The binder covers a mostly helical face of Alba, a DNA/RNA-binding protein from Thermoprotei, where aromatic and other nonpolar side chains lie among positively charged ones.

Target sequence: MMVEAKECQDNVVYVGKKFYMRYVAALLMKFNYFKCSKVIVKARGKAISKAIHATKVFIDTFNNDVRYGNINLGSMNIDIEGRRFRLSTIEIELLRF

The starting design, a 67-residue minibinder that meets this face with two helices: MSEEKEEKEARKERLMRELHKEFMKRLDEIDEIGEEYNLSEEEKEELLMKAIFAFLELIKKVEKLAQ

The predicted pose of the binder on its target:
């Protein structure tokens, strides 16, 4: 099978438990290697602060041509051993023109 | 002639893909080492930032060589 041109197929970055610079690197891959023009950064609970920090560091340090788009705030319910917990959520659009 | 050019471009794409995958793996390992040696947040930032800039310079050189 011949190699196809690289295109943005997956434009989502989920922010989890790693150090925030790990997600900065992920954003670099999405925009500069995979050539995405839009990336959605998703986080919940304690990871929300990290997502905001990582996106801002990414823009300020590496790709100042990227801008914030829509920011969607919400919540979700999770069940852990019969107990329901509610977590805040965020979805941050990053756009490069 | 055009097939040879297409094969060269395909090899370049595979090389770049593998380098990016390897870099992400190495970042995870560097982060783990930083935790093992109890690096401060400031020290981890400096270490990982240097690794990222070094990778970006490497990618620039590989891109030129593959042309």
């Amino acid at each position: 099978m011949m190699v196809e041109a690289k295109e943005c197929q997956d434009n989502v970055v989920y922010v989890g438990k790693k150090f925030y610079m790990r997600y900065v690197a992920a954003l670099l891959m999405k925009f500069n290697y995979f050539k995405c023009s839009k990336v959605i950064v998703k986080a919940r609970g304690k990871a929300i602060s990290k997502a905001i920090h990582a996106t801002k560091v990414f823009i300020d340090t590496f790709n100042n041509d990227v801008r914030y788009g829509n920011i969607n705030l919400g919540s979700m319910n999770i069940d852990i051993e019969g107990r329901r917990f509610r977590l805040s959520t965020i979805e941050i659009e990053l756009l490069r023109f | 002639m055009s097939e040879e050019k297409e094969e060269k471009e395909a090899r370049k794409e595979r090389l770049m893909r593998e380098l990016h995958k390897e870099f992400m793996k190495r970042l995870d390992e560097i982060d783990e080492i930083g935790e093992e040696y109890n690096l401060s947040e400031e020290e981890k930032e400096e270490l990982l930032m240097k690794a990222i800039f070094a990778f970006l310079e490497l990618i620039k050189k590989v891109e030129k060589l593959a042309q």

All structures and effects described here come from computation, not experiment. Each variant is made from, and compared with, the best design so far, called the parent. Residues belong to the binder unless assigned to the target.

The first variant has phenylalanine in place of Met24, which lies against target Arg22, Ala25, Ala26 and Met29, and leucine in place of Ile52, which meets target Phe62. Together they decrease predicted affinity. No reliable bound structure emerges, so a poor fit of the new shapes is only a conjecture.

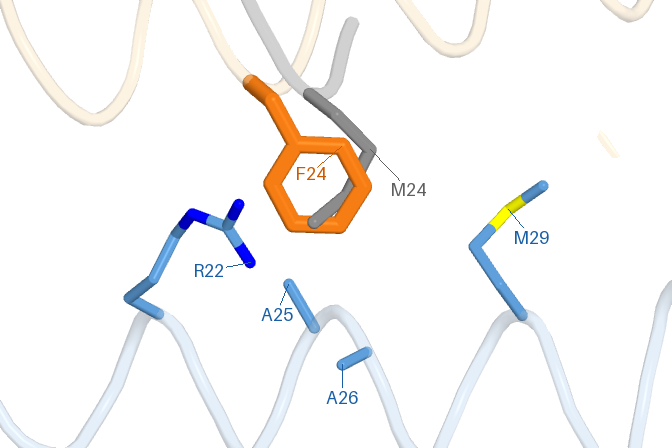
Phenylalanine (orange) in place of Met24 (gray), with target Arg22, Ala25, Ala26 and Met29 (blue). Throughout, dashed lines are the polar contacts of just the one model drawn; the description keeps to bonds found in a majority of the models.

Next come valine in place of Arg14, which has no lasting contact, and phenylalanine in place of Asp28, which forms a salt bridge with target Arg22. The binding outlook is likely very negative. The binder cannot be placed with confidence, but losing the charge pair is a plausible cause.

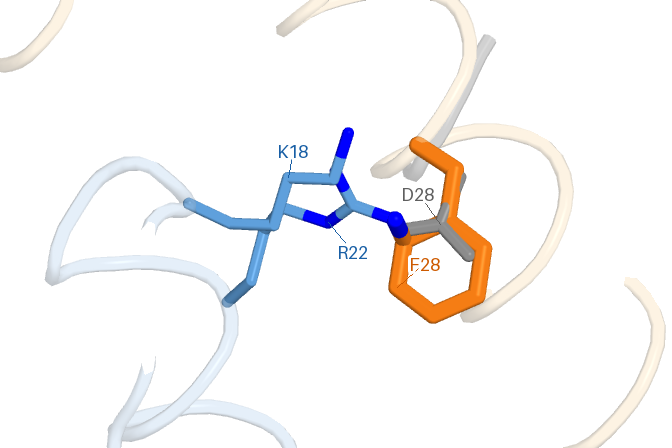
Phenylalanine in place of Asp28, with target Lys18 and Arg22.

Arginine in place of Ala10, outside the interface, accompanies phenylalanine in place of Leu56, which touches target Phe62. This form is predicted to grip less tightly. The new ring meets target Leu28 instead. Its bulk may fit poorly, although the arginine could also matter.

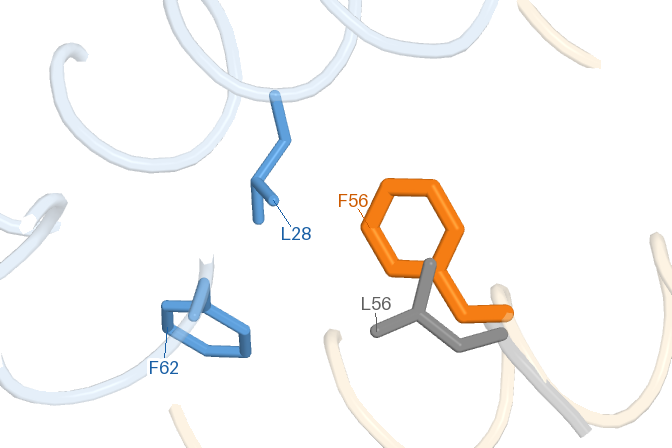
Phenylalanine in place of Leu56, with target Leu28 and Phe62.

Another variant has isoleucine in place of His20, which contacts target Met29 and Tyr33, and phenylalanine in place of Lys44, which contacts target Phe19. Off the interface, it has phenylalanine in place of Ala10 and histidine in place of Glu32. Computed affinity falls sharply. Without a dependable structure, the cause stays open.

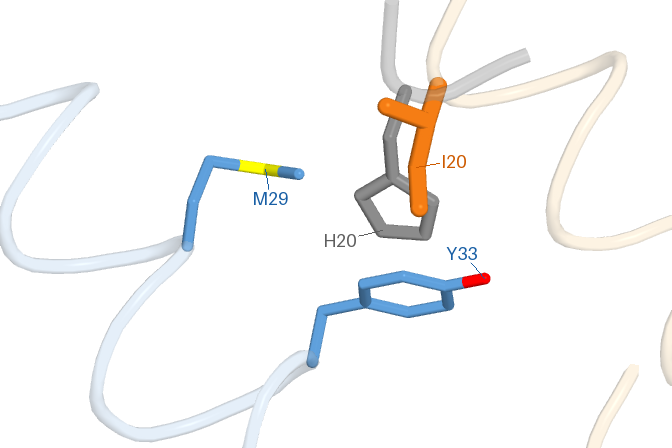
Isoleucine in place of His20, with target Met29 and Tyr33.

Phenylalanine in place of Leu48, which rests on target Phe19 and Met21, is paired with asparagine in place of Leu56, beside target Phe62. The predicted effect on binding is positive. Phe48 keeps both partners and adds target Arg22, while Asn56 only grazes target Phe62. The broader ring probably covers this patch better, though neither substitution is tested alone. This variant becomes the parent.

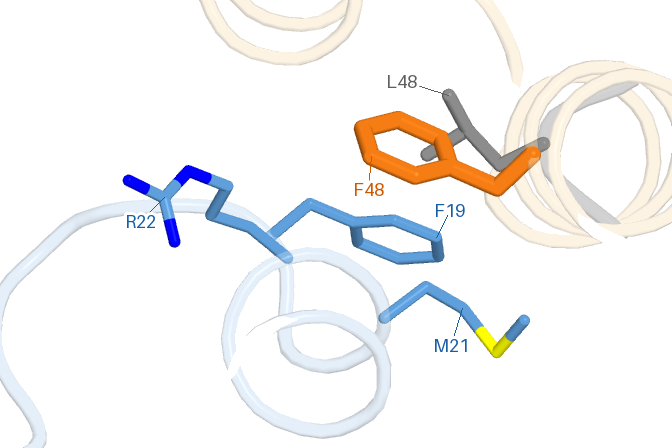
Phenylalanine in place of Leu48, with target Phe19, Met21 and Arg22.

In this parent, Arg17 brushes target Tyr33, Asp28 pairs with target Lys18 and Arg22, Asp31 touches target Lys18 and hydrogen-bonds to the backbone of target Phe19, and Phe53 meets target Phe62. With phenylalanine in place of Arg17, lysine in place of Asp28, leucine in place of Asp31 and methionine in place of Phe53, the modelled grip is far looser. No trustworthy structure results, but exchanging two acids for a base and a hydrocarbon probably clashes with the target's positive charges.

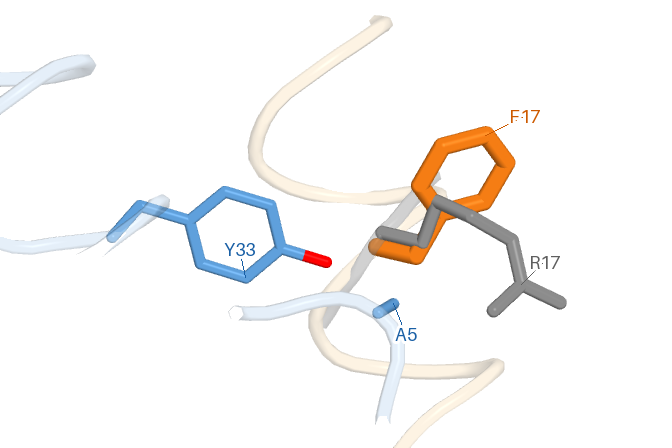
Phenylalanine in place of Arg17, overlaid on the parent's pose, with target Ala5 and Tyr33.

Glutamate in place of Leu15, which makes no steady contact, comes with methionine in place of Lys44, against target Phe19. The pair greatly increases predicted affinity. Glu15 stays off the interface, and Met44 meets the same ring, which may prefer an uncharged neighbour. Elsewhere, Met16 gains a backbone hydrogen bond to target Tyr33, and Phe23 settles onto target Ala25 and Met29. The credit cannot be divided, and both substitutions enter the parent.

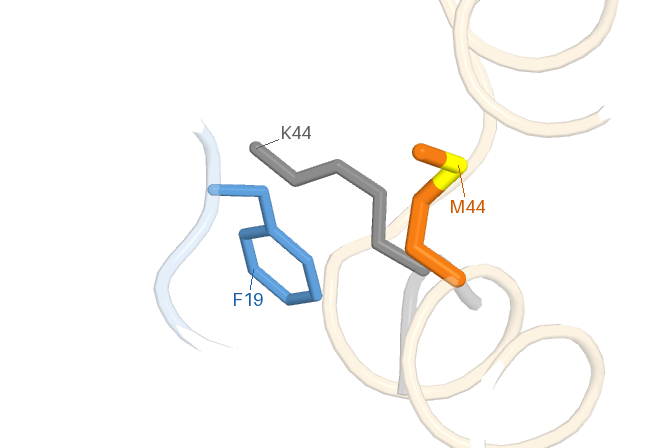
Methionine in place of Lys44, with target Phe19.

Now consider methionine in place of Arg17, which skims target Tyr33, and isoleucine in place of Phe23, which covers target Ala25 and Met29. The computed outlook is strongly negative. Met17 reaches target Phe34, but Ile23 scarcely reaches target Met29, suggesting that a shorter, branched side chain cannot fill the ring's space.

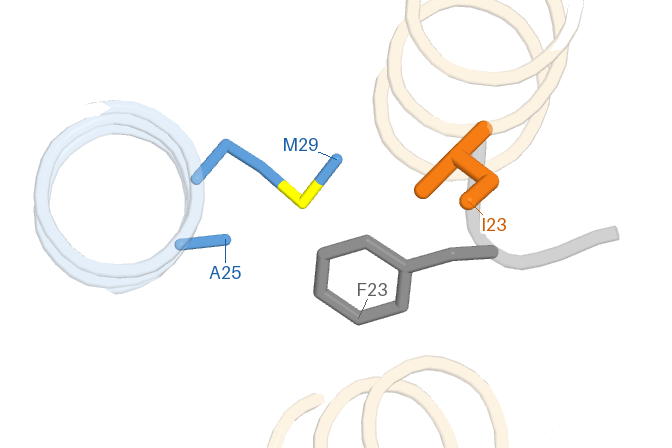
Isoleucine in place of Phe23, with target Ala25 and Met29.

Besides its bond to target Tyr33, Met16 touches target Lys6, while Phe55 spans target Leu28, Met29 and Tyr33. With glutamate in place of Met16 and alanine in place of Phe55, the binder is expected to hold much less tightly. Glu16 retains the backbone bond, whereas Ala55 loses steady contact, so the missing ring is the likelier cause.

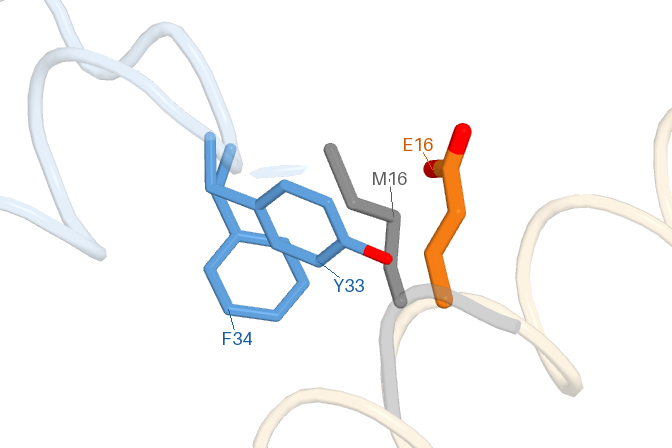
Glutamate in place of Met16, with the parent overlaid on the new pose beside target Tyr33 and Phe34.

The next variant has histidine in place of Arg17, tyrosine in place of both His20 and Phe23, and methionine in place of Phe48. Between them, the first three touch target Ala25, Met29 and Tyr33, while Phe48 covers target Phe19, Met21 and Arg22. Predicted affinity drops steeply. The bound structure is too uncertain to show why.

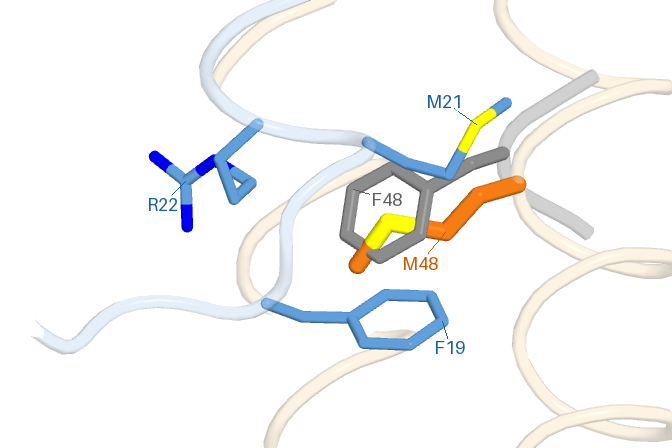
Methionine in place of Phe48, with target Phe19, Met21 and Arg22.

Leu27 lies against target Arg22 and Ala25, with a backbone hydrogen bond to that arginine. Alanine in place of Leu27 joins glutamine in place of Met24 (on target Met29), tyrosine in place of Phe48 (on the target's Phe19 patch) and methionine in place of Ile59 (on target Asn32 and Tyr33). The binding forecast is very unfavorable. Tyr48 keeps the ring's contacts and Gln24 hydrogen-bonds to target Arg22, but Ala27 loses target Ala25 and Met59 shifts to target Met29. Thinner nonpolar packing may be responsible.

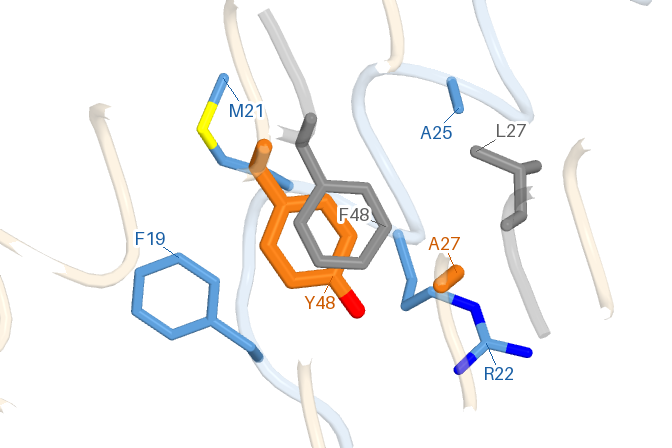
Tyrosine in place of Phe48 and alanine in place of Leu27, with target Phe19, Met21, Arg22 and Ala25.

Asp31 and Glu63 form salt bridges with target Arg22 and Lys35, respectively. With proline in place of Asp31 and aspartate in place of Glu63, the predicted grip weakens. Asp63 keeps its bridge, while Pro31 has no stable partner. The lost charge pair and proline's tendency to disrupt helices could both contribute.

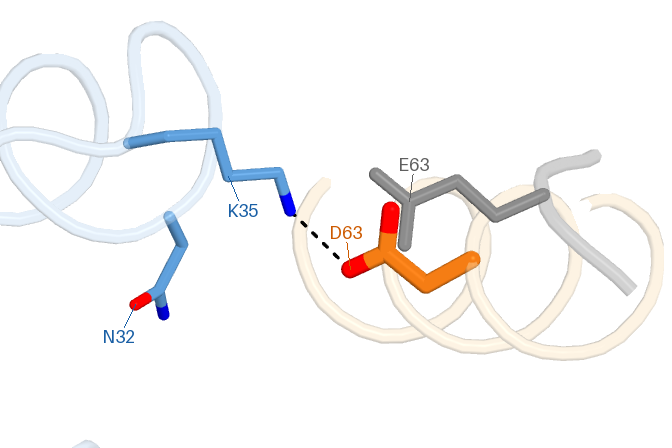
Aspartate in place of Glu63, with target Asn32 and Lys35.

Tyrosine in place of Leu27, beside target Arg22 and Ala25, is combined with tryptophan in place of Glu63, the partner of target Lys35. Modelled affinity decreases greatly. Tyr27 keeps only target Ala25, Trp63 finds no lasting contact, and Asp31 loses its bridge to target Arg22. Broken charge pairs probably account for part of the decline.

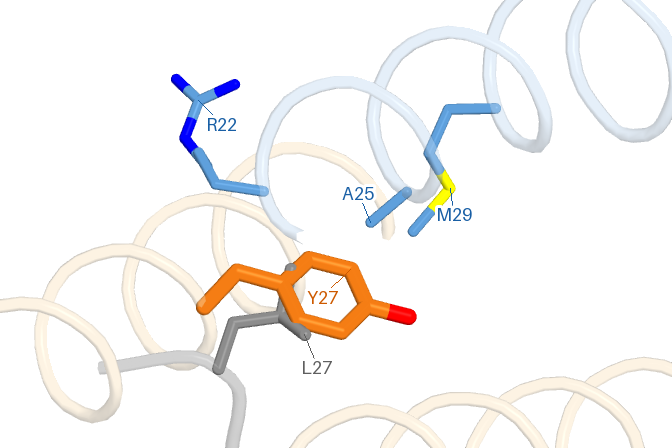
Tyrosine in place of Leu27, with target Arg22, Ala25 and Met29.

Isoleucine in place of Met16, which contacts target Lys6 and Tyr33, accompanies leucine in place of Phe48, which contacts target Phe19, Met21 and Arg22. The expected effect on binding is strongly negative. Ile16 rests on target Tyr33 without the hydrogen bond, and Leu48 no longer reaches target Arg22. This fits a preference for a ring at position 48, though Ile16 may share responsibility.

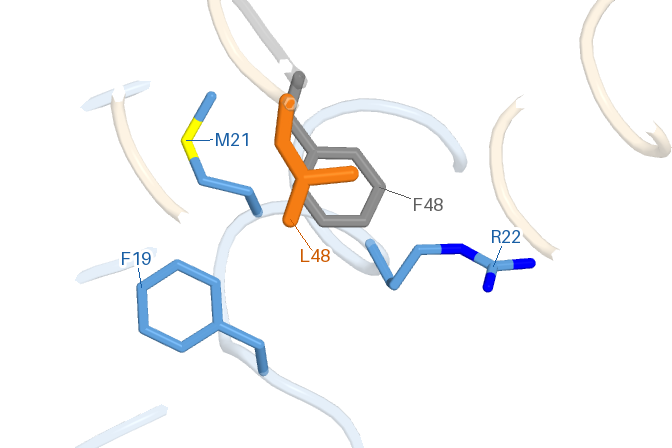
Leucine in place of Phe48, with target Phe19, Met21 and Arg22.

Another variant puts valine in place of Phe23, over target Ala25 and Met29, and glutamine in place of Glu63, opposite target Lys35. It is predicted to grip far less tightly. Both new residues make only glancing contacts, presumably because valine lacks the reach and glutamine the charge.

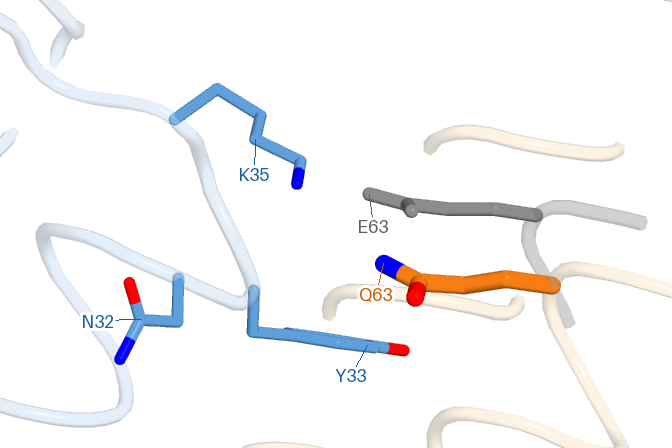
Glutamine in place of Glu63, with the parent overlaid on the new pose beside target Asn32, Tyr33 and Lys35.

Leucine in place of Glu13, near the like-charged target Glu4, is tried with tyrosine in place of Phe48, on target Phe19, Met21 and Arg22. Computed affinity hardly changes, and the parent stays. Leu13 grazes target Glu4 and Tyr48 preserves the ring's contacts, so either aromatic residue seems acceptable. Leu27 loses its backbone hydrogen bond, which may therefore be dispensable.

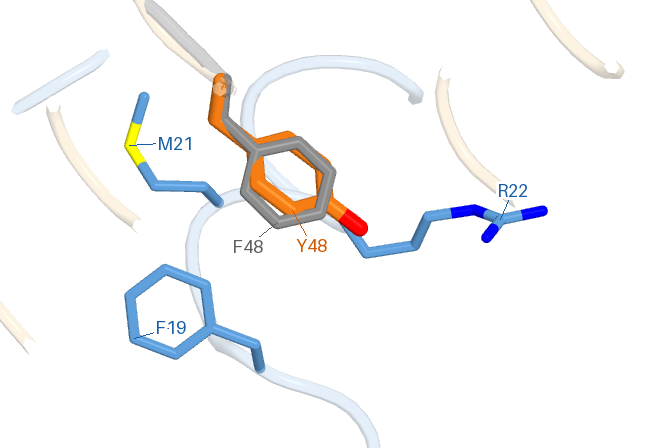
Tyrosine in place of Phe48, with target Phe19, Met21 and Arg22.

Lysine in place of His20, which meets target Met29 and Tyr33, comes with three substitutions off the interface: alanine in place of both Glu46 and Leu65, and asparagine in place of Ala54. The predicted outlook is positive. Lys20 keeps both partners and adds target Phe34, while the others still make no steady contact. Lysine's long, flexible chain may lie well along these rings, although indirect effects of the others remain possible. All four pass into the parent.

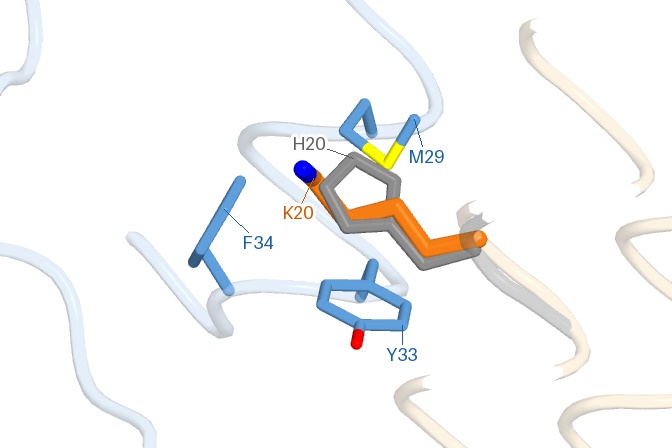
Lysine in place of His20, with target Met29, Tyr33 and Phe34.

Glu13 now brushes target Val3, Glu4 and Ala5, while Lys20, Phe23 and Leu27 together cover target Arg22, Ala25, Met29, Tyr33 and Phe34. With serine in place of Glu13, asparagine in place of Lys20, arginine in place of Phe23 and histidine in place of Leu27, the computed grip is much weaker. No reliable complex emerges, but polar groups probably suit this largely nonpolar strip poorly.

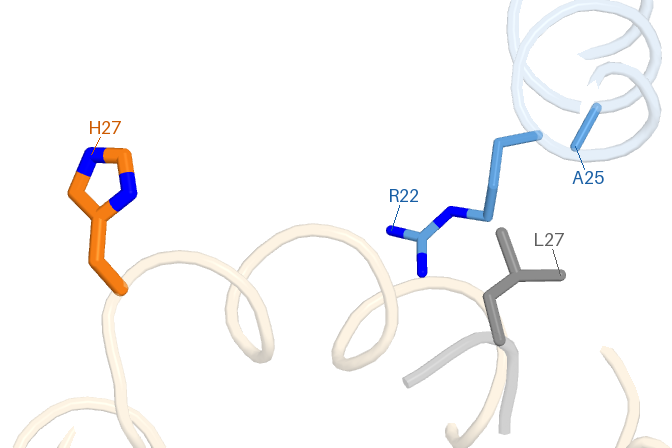
Histidine in place of Leu27, overlaid on the parent's pose, with target Arg22 and Ala25.

The best design overall carries Glu15, Lys20, Met44, Ala46, Phe48, Asn54, Asn56 and Ala65, and is predicted to bind far better than the start, through a confidently modelled interface.

Final sequence: MSEEKEEKEARKEREMRELKKEFMKRLDEIDEIGEEYNLSEEEMEALFMKAIFNFNELIKKVEKAAQ

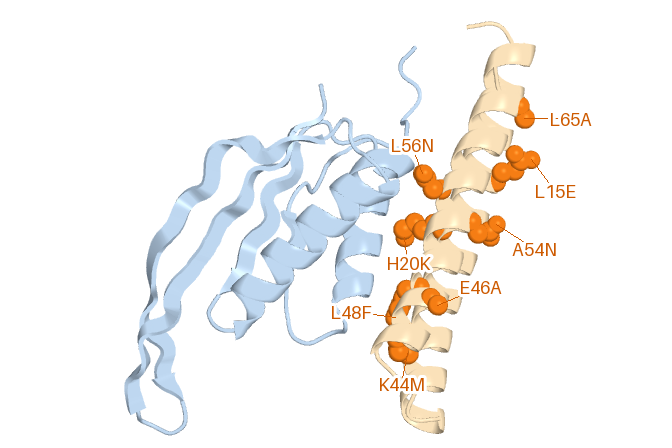
The final complex, with the target pale blue, the binder pale orange and the substituted side chains as orange spheres.

Against this target, the predictions favor a nonpolar core flanked by acids. They point to an aromatic ring at position 48 and methionine at 44 around target Phe19, with Met49 and Ile52 against target Phe62. Phe23, Leu27 and Phe55 cover the target helix bearing Ala25 and Met29, and a long side chain at 20 reaches target Tyr33 and Phe34. Position 56 accepts a small polar residue, with asparagine hydrogen-bonding to target Asn32. Acids at 28 and 31 pair with target Arg22, and one at 63 with target Lys35.

Because the substitutions come in groups, each preference is an inference. Taken together, the predictions argue against shrinking the rings at 23, 48 and 55, making the central packing residues polar, or removing the acids that face the target's positive charges.